# Side-chain changes in a minibinder against dUTP diphosphatase

A leucine on a strand of dUTP diphosphatase, the enzyme that hydrolyses dUTP to dUMP, lies where two helices of a 67-residue minibinder meet the target surface.

Target sequence: MINIKVKEIRPGSLPERHGDWIDLKAGMTVKYNKGDFLMIPLGVAMKLPQEYEGHLLPRSSTFKKYKILLVNSTGIIDNAYCGNGDEWQFPALAMEDGVIKKGDRIAQFRVVPVMKSVKFSIREDLGSKDRGGFGSTGV

Starting binder: DRRERALARVRELLRIVRNPRDRRVLLILEFFLQNNHHVSEEEYRAIMELLDEILERYERRQRAANS

A model of the two together, with the target as the first chain:
Amino acid sequence: MINIKVKEIRPGSLPERHGDWIDLKAGMTVKYNKGDFLMIPLGVAMKLPQEYEGHLLPRSSTFKKYKILLVNSTGIIDNAYCGNGDEWQFPALAMEDGVIKKGDRIAQFRVVPVMKSVKFSIREDLGSKDRGGFGSTGV
Amino acid sequence: DRRERALARVRELLRIVRNPRDRRVLLILEFFLQNNHHVSEEEYRAIMELLDEILERYERRQRAANS
């Protein structure tokens, strides 16, 4: 079981699990015009476990209902983004005039394992022959 | 390919559009198109309509500057 600590920054913003995805809600009502860049607060801060990061996406209905594009096509939330004031946001470009009401489920997320620790060992010689593949016309 | 056509047009407009707000929208769209593997038909139509509007505003500004 993955344990995620959640702070409800804005009342009524607690995440809702639906199958493999967890829905997030607009933390406030936002009115917008075509071409507006929006930072829509999602009303929560969360502390993900050290071995996980968050992947934030719109819900499948979000564009059809609200005509907003998530500017960050995959919103990767680092597990270090875990302070009481580190509110999750939905950065969006408005493609039409519209309104999102507080509590509207506009986003979803999953947690995904992070890459294992990586160490670079610097070498002048890798000890292998070149694979090649370009620039040879020899026999 | 819808994504590549939209991206090419955004980049063409970035060469000529000077208005700060319209440039910001173009830069955001460029980022979106570079990082989205799939762009739906509805998204593509909305992007192209917005790009047409940005071009129309640019052309109006150019005519006003020449009067």

This leucine, target L69, belongs to a hydrophobic patch with F37, F63, V71, L93 and M95, bordered by K34. Binder helices 2 and 3 cover the patch. All structures and binding effects described here are computed, not measured. Each variant is made from, and compared with, the best design so far, called the parent.

## 1. L29W and F32M

Introduced into the parent, L29W and F32M produce a large predicted loss in binding. In the parent, these helix 2 residues rest on target L93 and L69, respectively. The variant has no reliable pose, so crowding by tryptophan and loss of the phenylalanine ring remain possible causes that cannot be separated.

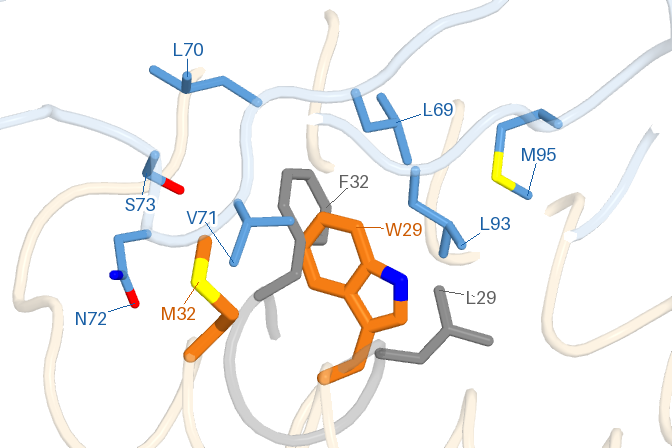
L29W and F32M near target L69, L93 and M95, with old side chains in gray, new ones in orange and target residues in blue. The close-ups each come from a single predicted structure, whose polar contacts are dashed; the discussion ignores those that don't recur across predictions.

## 2. F32Y and E49D

The F32Y/E49D variant is predicted to bind more tightly than the parent. Tyrosine keeps the contact with target L69 and adds L70, while position 49 on helix 3 gives up a marginal contact with target K34. Binder F31, N35 and N36 lose contacts with target V71 and S73. The tyrosine's longer reach may explain the gain, but neither change is tested alone. Both are carried forward.

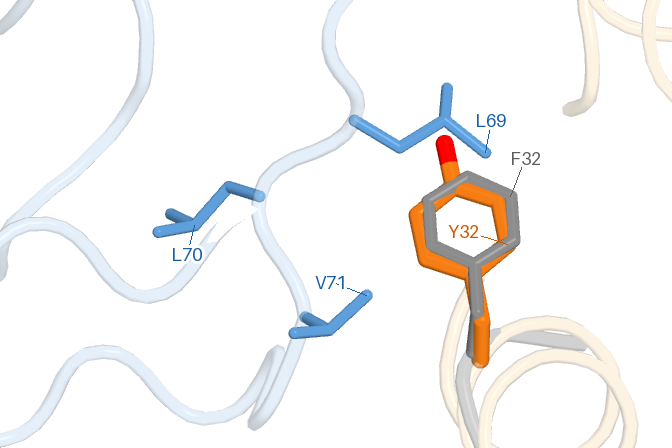
F32Y beside target L69, L70 and V71.

## 3. R24Y and E43Y

Scoring R24Y with E43Y suggests much poorer binding. In the parent, R24 on helix 2 lies against target F37, and E43 on helix 3 against target F63 and L69. Rigid rings may fit poorly where flexible, charged chains sat, but the model cannot place this variant with confidence.

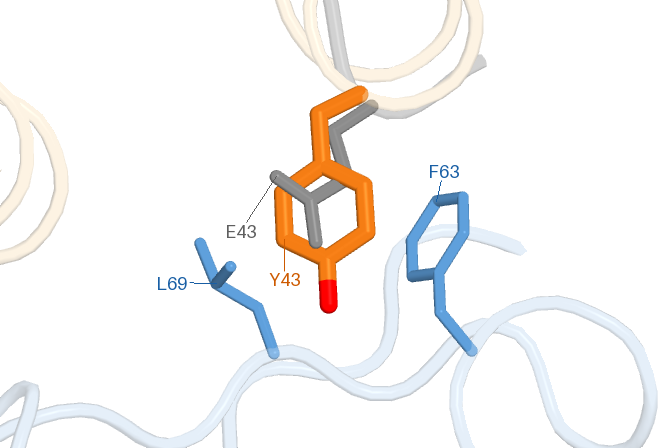
E43Y beside target F63 and L69.

## 4. L29M and E42F

Model output for L29M with E42F indicates severely impaired binding. Binder L29 sits against target L93, whereas methionine only grazes L69 and L93. On helix 3, phenylalanine likewise barely reaches target F63, which E42 packs against. Both new side chains are hydrophobic, yet neither appears to seat well.

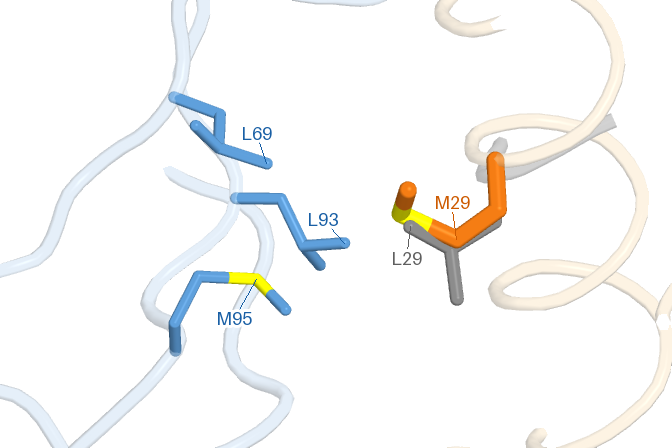
L29M near target L69, L93 and M95.

## 5. E43K

The E43K variant is expected to bind worse. Lysine keeps the glutamate's contacts with target F63 and L69, and binder F31 regains target V71, so lost packing does not explain the result. Charge reversal may be unfavorable near target K64 and K67.

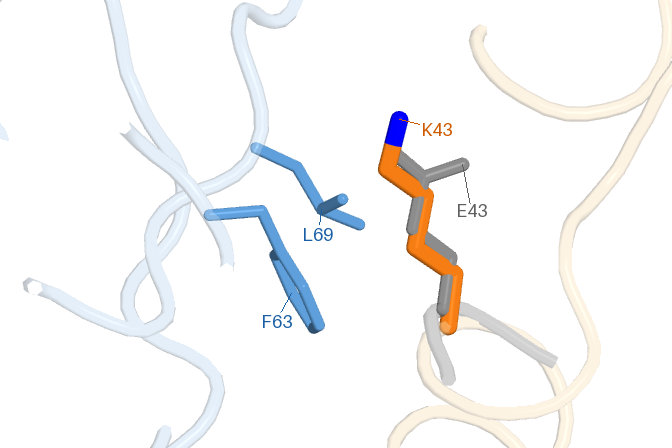
E43K beside target F63 and L69.

## 6. F31Y

Placed in the parent, F31Y produces no net change in predicted binding. Either ring on helix 2 lies against N72 in a target loop, and the added hydroxyl finds no evident partner. The parent keeps F31.

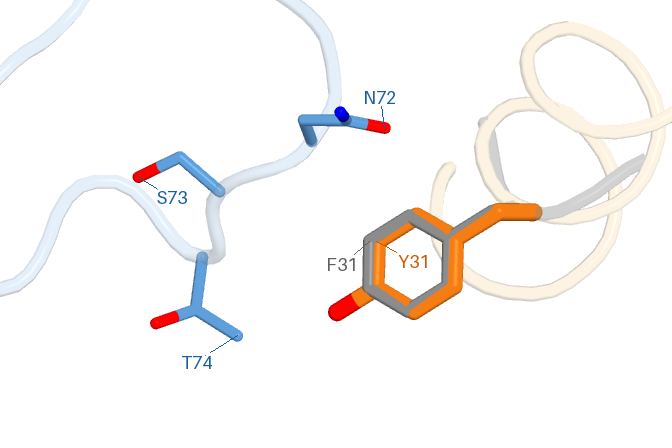
F31Y beside target N72, S73 and T74.

## 7. I47Q

The modelled complex with the I47Q variant is much weaker than the parent's. Isoleucine on helix 3 spans target L69 and M95, while glutamine retains only M95. A polar amide probably suits this nonpolar surface poorly.

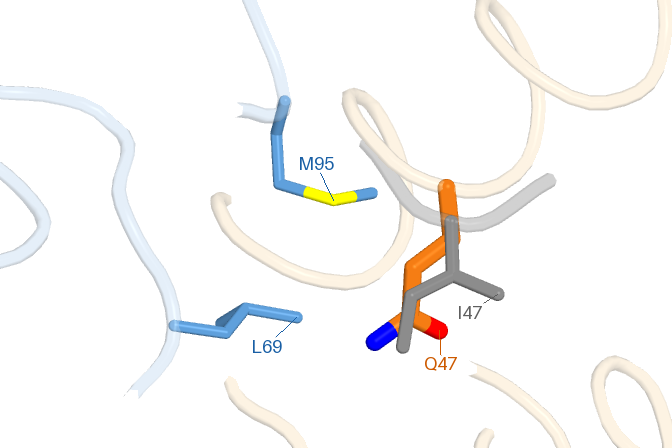
I47Q near target L69 and M95.

## 8. E42N and E53R

Scoring E42N with E53R points to far poorer binding. In the parent, E42 contacts target F63, and E53, further along helix 3, forms a salt bridge with target K34. Arginine would set like charges against each other, although no dependable pose emerges to confirm this.

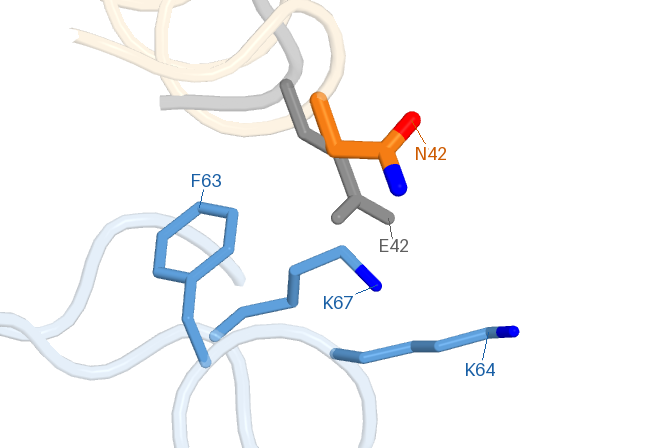
E42N near target F63, K64 and K67.

## 9. E42N

For E42N alone, the model reports impaired binding. Asparagine still contacts target F63, but lacks the negative charge that may suit the nearby lysines. The loss is smaller than in variant 8, implying that E53R adds to the damage there.

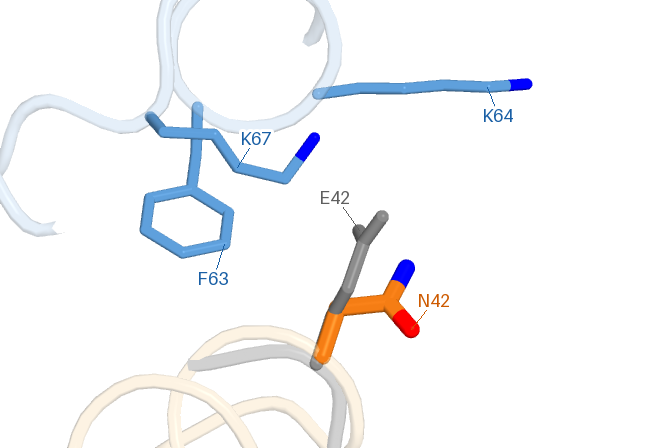
E42N beside target F63, K64 and K67.

## 10. E43D and A46F

The E43D/A46F variant is predicted to bind far worse. Aspartate shortens the side chain that reaches target F63 and L69, and phenylalanine replaces the small helix 3 alanine that meets target M95. Lost reach or crowding could be responsible, but the pose is too uncertain to tell.

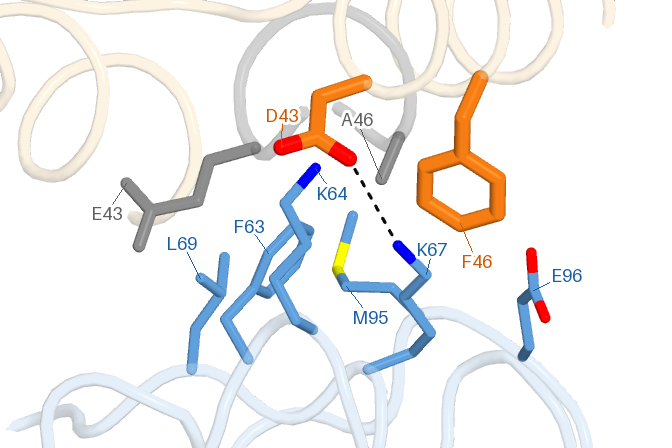
E43D and A46F near target F63, L69 and M95.

## 11. I47F

In the parent background, I47F produces a large computed loss in binding. The ring still contacts target L69 and M95, and binder L29 gains M95, but binder I28 loses target F37 and binder E43 loses L69. The added bulk seems to displace neighboring contacts. Together with I47Q, this suggests that position 47 needs the right shape as well as hydrophobicity.

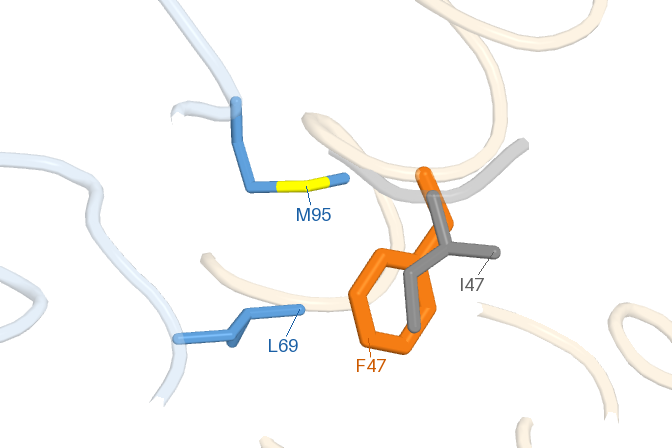
I47F against target L69 and M95.

## 12. I28L

The complex with the I28L variant is predicted to be tighter than the parent's. Leucine on helix 2 retains target F37, V71 and L93 and adds N72. Binder L29 also gains target M95, and binder F31 gains V71. Moving the side-chain branch one carbon outward may let the helix settle more closely. I28L is carried forward with F32Y and E49D.

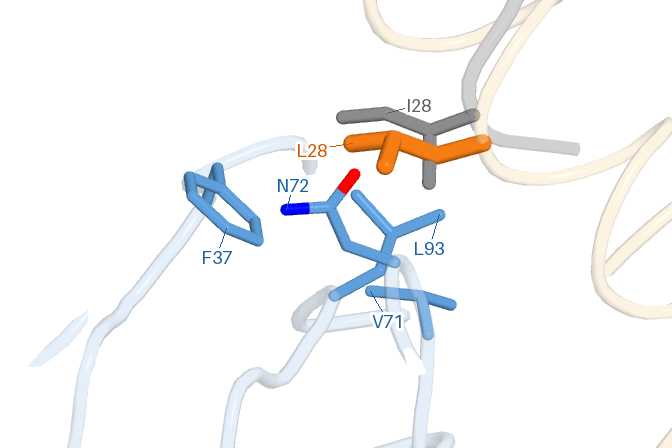
I28L among target F37, V71, N72 and L93.

## 13. L28F and E43H

Scoring L28F with E43H suggests much weaker binding. Phenylalanine trades target N72 for L69, while histidine keeps target F63 but loses L69. Binder I47 also loses L69, and binder F31 loses target V71 and S73. New contacts from binder R24 to target F37, and a salt bridge from binder E42 to target K67, apparently do not compensate. Either change could drive the rearrangement.

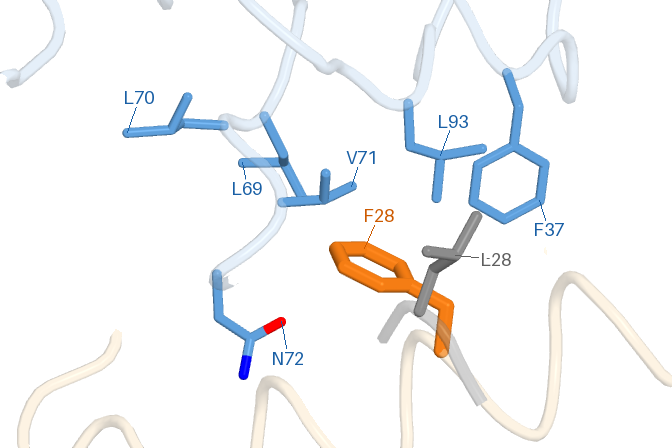
L28F among target F37, L69, V71 and L93.

## 14. L28N and N35K

The model's result for L28N with N35K is impaired binding. Asparagine at 28 keeps target V71 but loses F37, N72 and L93, although binder R24 picks up F37. Position 35 on helix 2 only brushes target T74 in either form. Lost hydrophobic packing at 28 is the likelier cause, though it is not isolated.

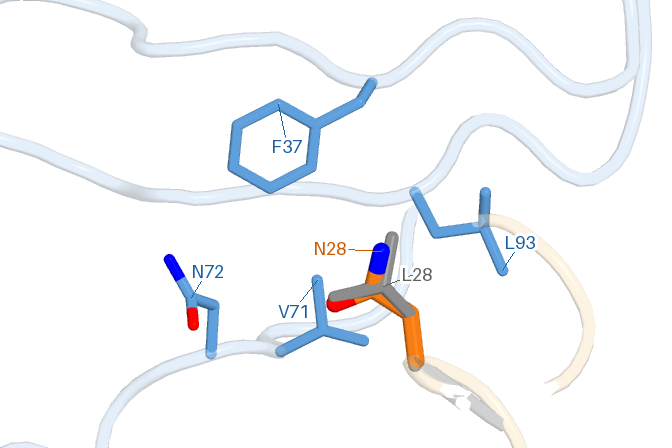
L28N near target F37, V71, N72 and L93.

## 15. I47R and E53G

The I47R/E53G variant is expected to bind far worse. It puts a charge where isoleucine covers target L69 and M95, and removes the side chain that pairs with target K34. Glycine may also destabilize helix 3. Without a trustworthy pose, these explanations remain inferences.

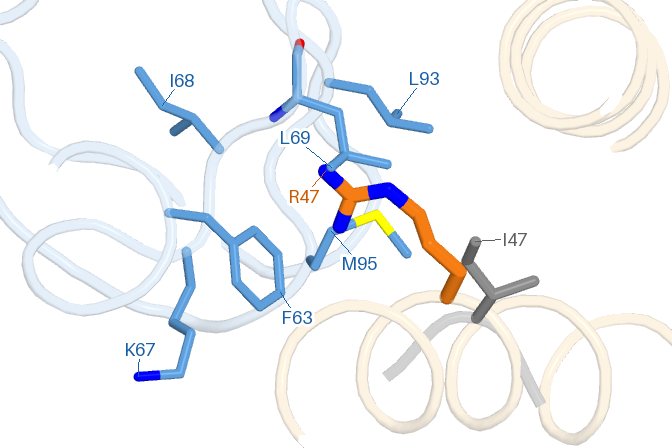
I47R near target F63, L69 and M95, with the variant laid onto the earlier design's pose.

## 16. A46G

Introducing A46G produces a predicted loss in binding. Alanine's methyl group rests on target M95, which glycine hardly reaches. Binder Y32 gains target V71 and binder E42 forms a salt bridge with target K67, but the missing methyl and a more flexible helix probably outweigh both.

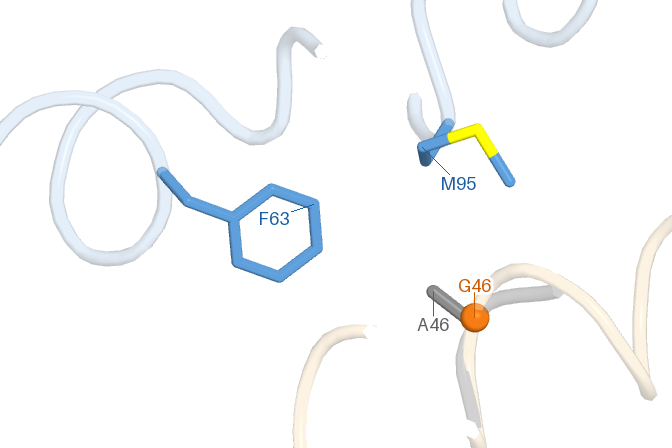
A46G near target F63 and M95.

## 17. F31M

The F31M variant is modelled to bind about as tightly as the parent. Methionine keeps target N72 and S73 but loses V71 and T74. Binder Y32 gains V71, while binder L28 loses target L93 and binder L29 loses M95. The contacts do not explain why these losses cost so little. F31 is retained.

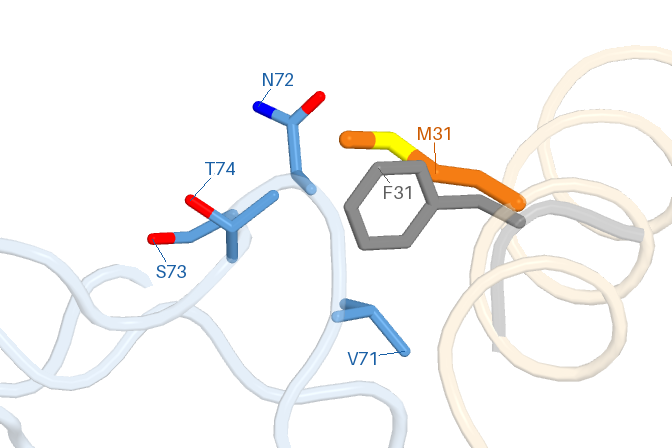
F31M along target V71, N72, S73 and T74.

## 18. V25I and L29F

Scoring V25I with L29F suggests poorer binding. On helix 2, position 25 still contacts target G35 and L93, position 29 still contacts L93 and M95, and binder Y32 gains target V71. The contacts offer no clear cause, although two larger side chains may crowd L93.

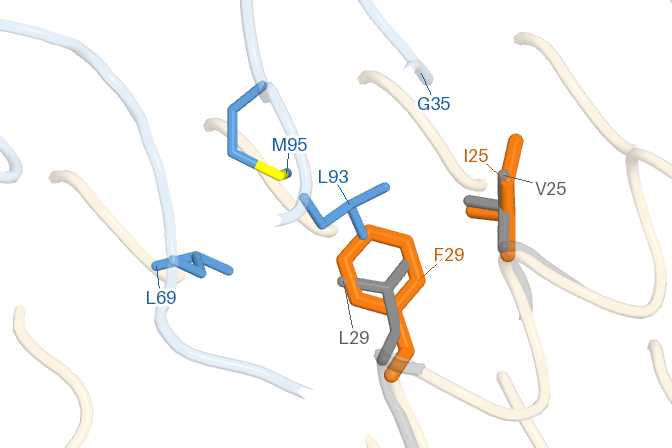
V25I and L29F near target G35, L93 and M95.

## 19. V25A

Model output for V25A shows essentially unaltered binding. Alanine makes only slight contact with target G35 and L93, both of which valine packs against. Binder R21 gains G35 and a hydrogen bond to the target K34 backbone, and binder R24 gains target F37, perhaps offsetting the loss. The parent keeps V25.

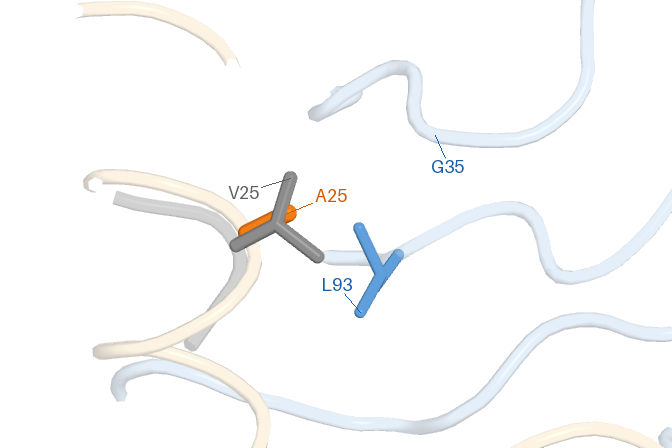
V25A near target G35 and L93.

## What the predictions favor

The best design is variant 12, which carries I28L, F32Y and E49D. It has a confidently modelled interface and is predicted to bind far better than the starting binder.

Final binder: DRRERALARVRELLRIVRNPRDRRVLLLLEFYLQNNHHVSEEEYRAIMDLLDEILERYERRQRAANS

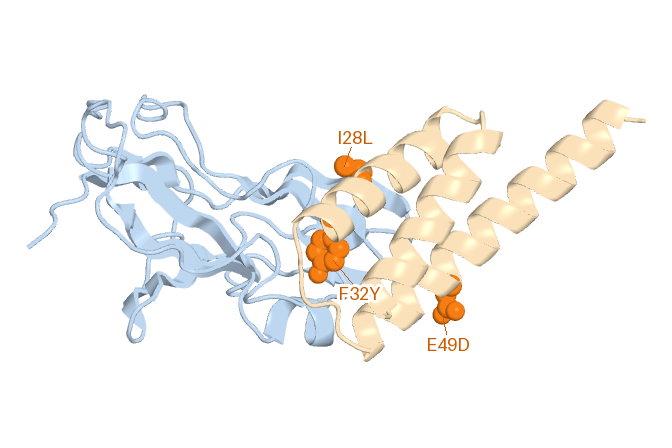
The final complex, with the target in pale blue, the binder in pale orange and side chains that differ from the start as orange spheres.

The predictions favor medium-sized aliphatic side chains at the center. Binder L28 covers target F37, V71, N72 and L93, binder L29 covers L93 and M95, and binder I47 bridges L69 and M95. Target L69 also receives binder Y32, a tyrosine that enters only alongside E49D. Binder A46 and L50 complete the packing on target M95.

At the edges, the predictions favor glutamates: binder E42 pairs with target K64, binder E53 pairs with target K34, and binder E43 lies on target F63 and L69. Position 31 is more permissive, accepting phenylalanine, tyrosine or methionine, and position 25 tolerates valine or alanine.

The clearest changes to avoid are glutamine or phenylalanine at 47, glycine at 46, lysine at 43 and asparagine at 42, each predicted to weaken binding on its own. Paired changes also argue, less directly, against rings at 28, 29 and 46, a polar residue at 28, and loss of the acid at 53.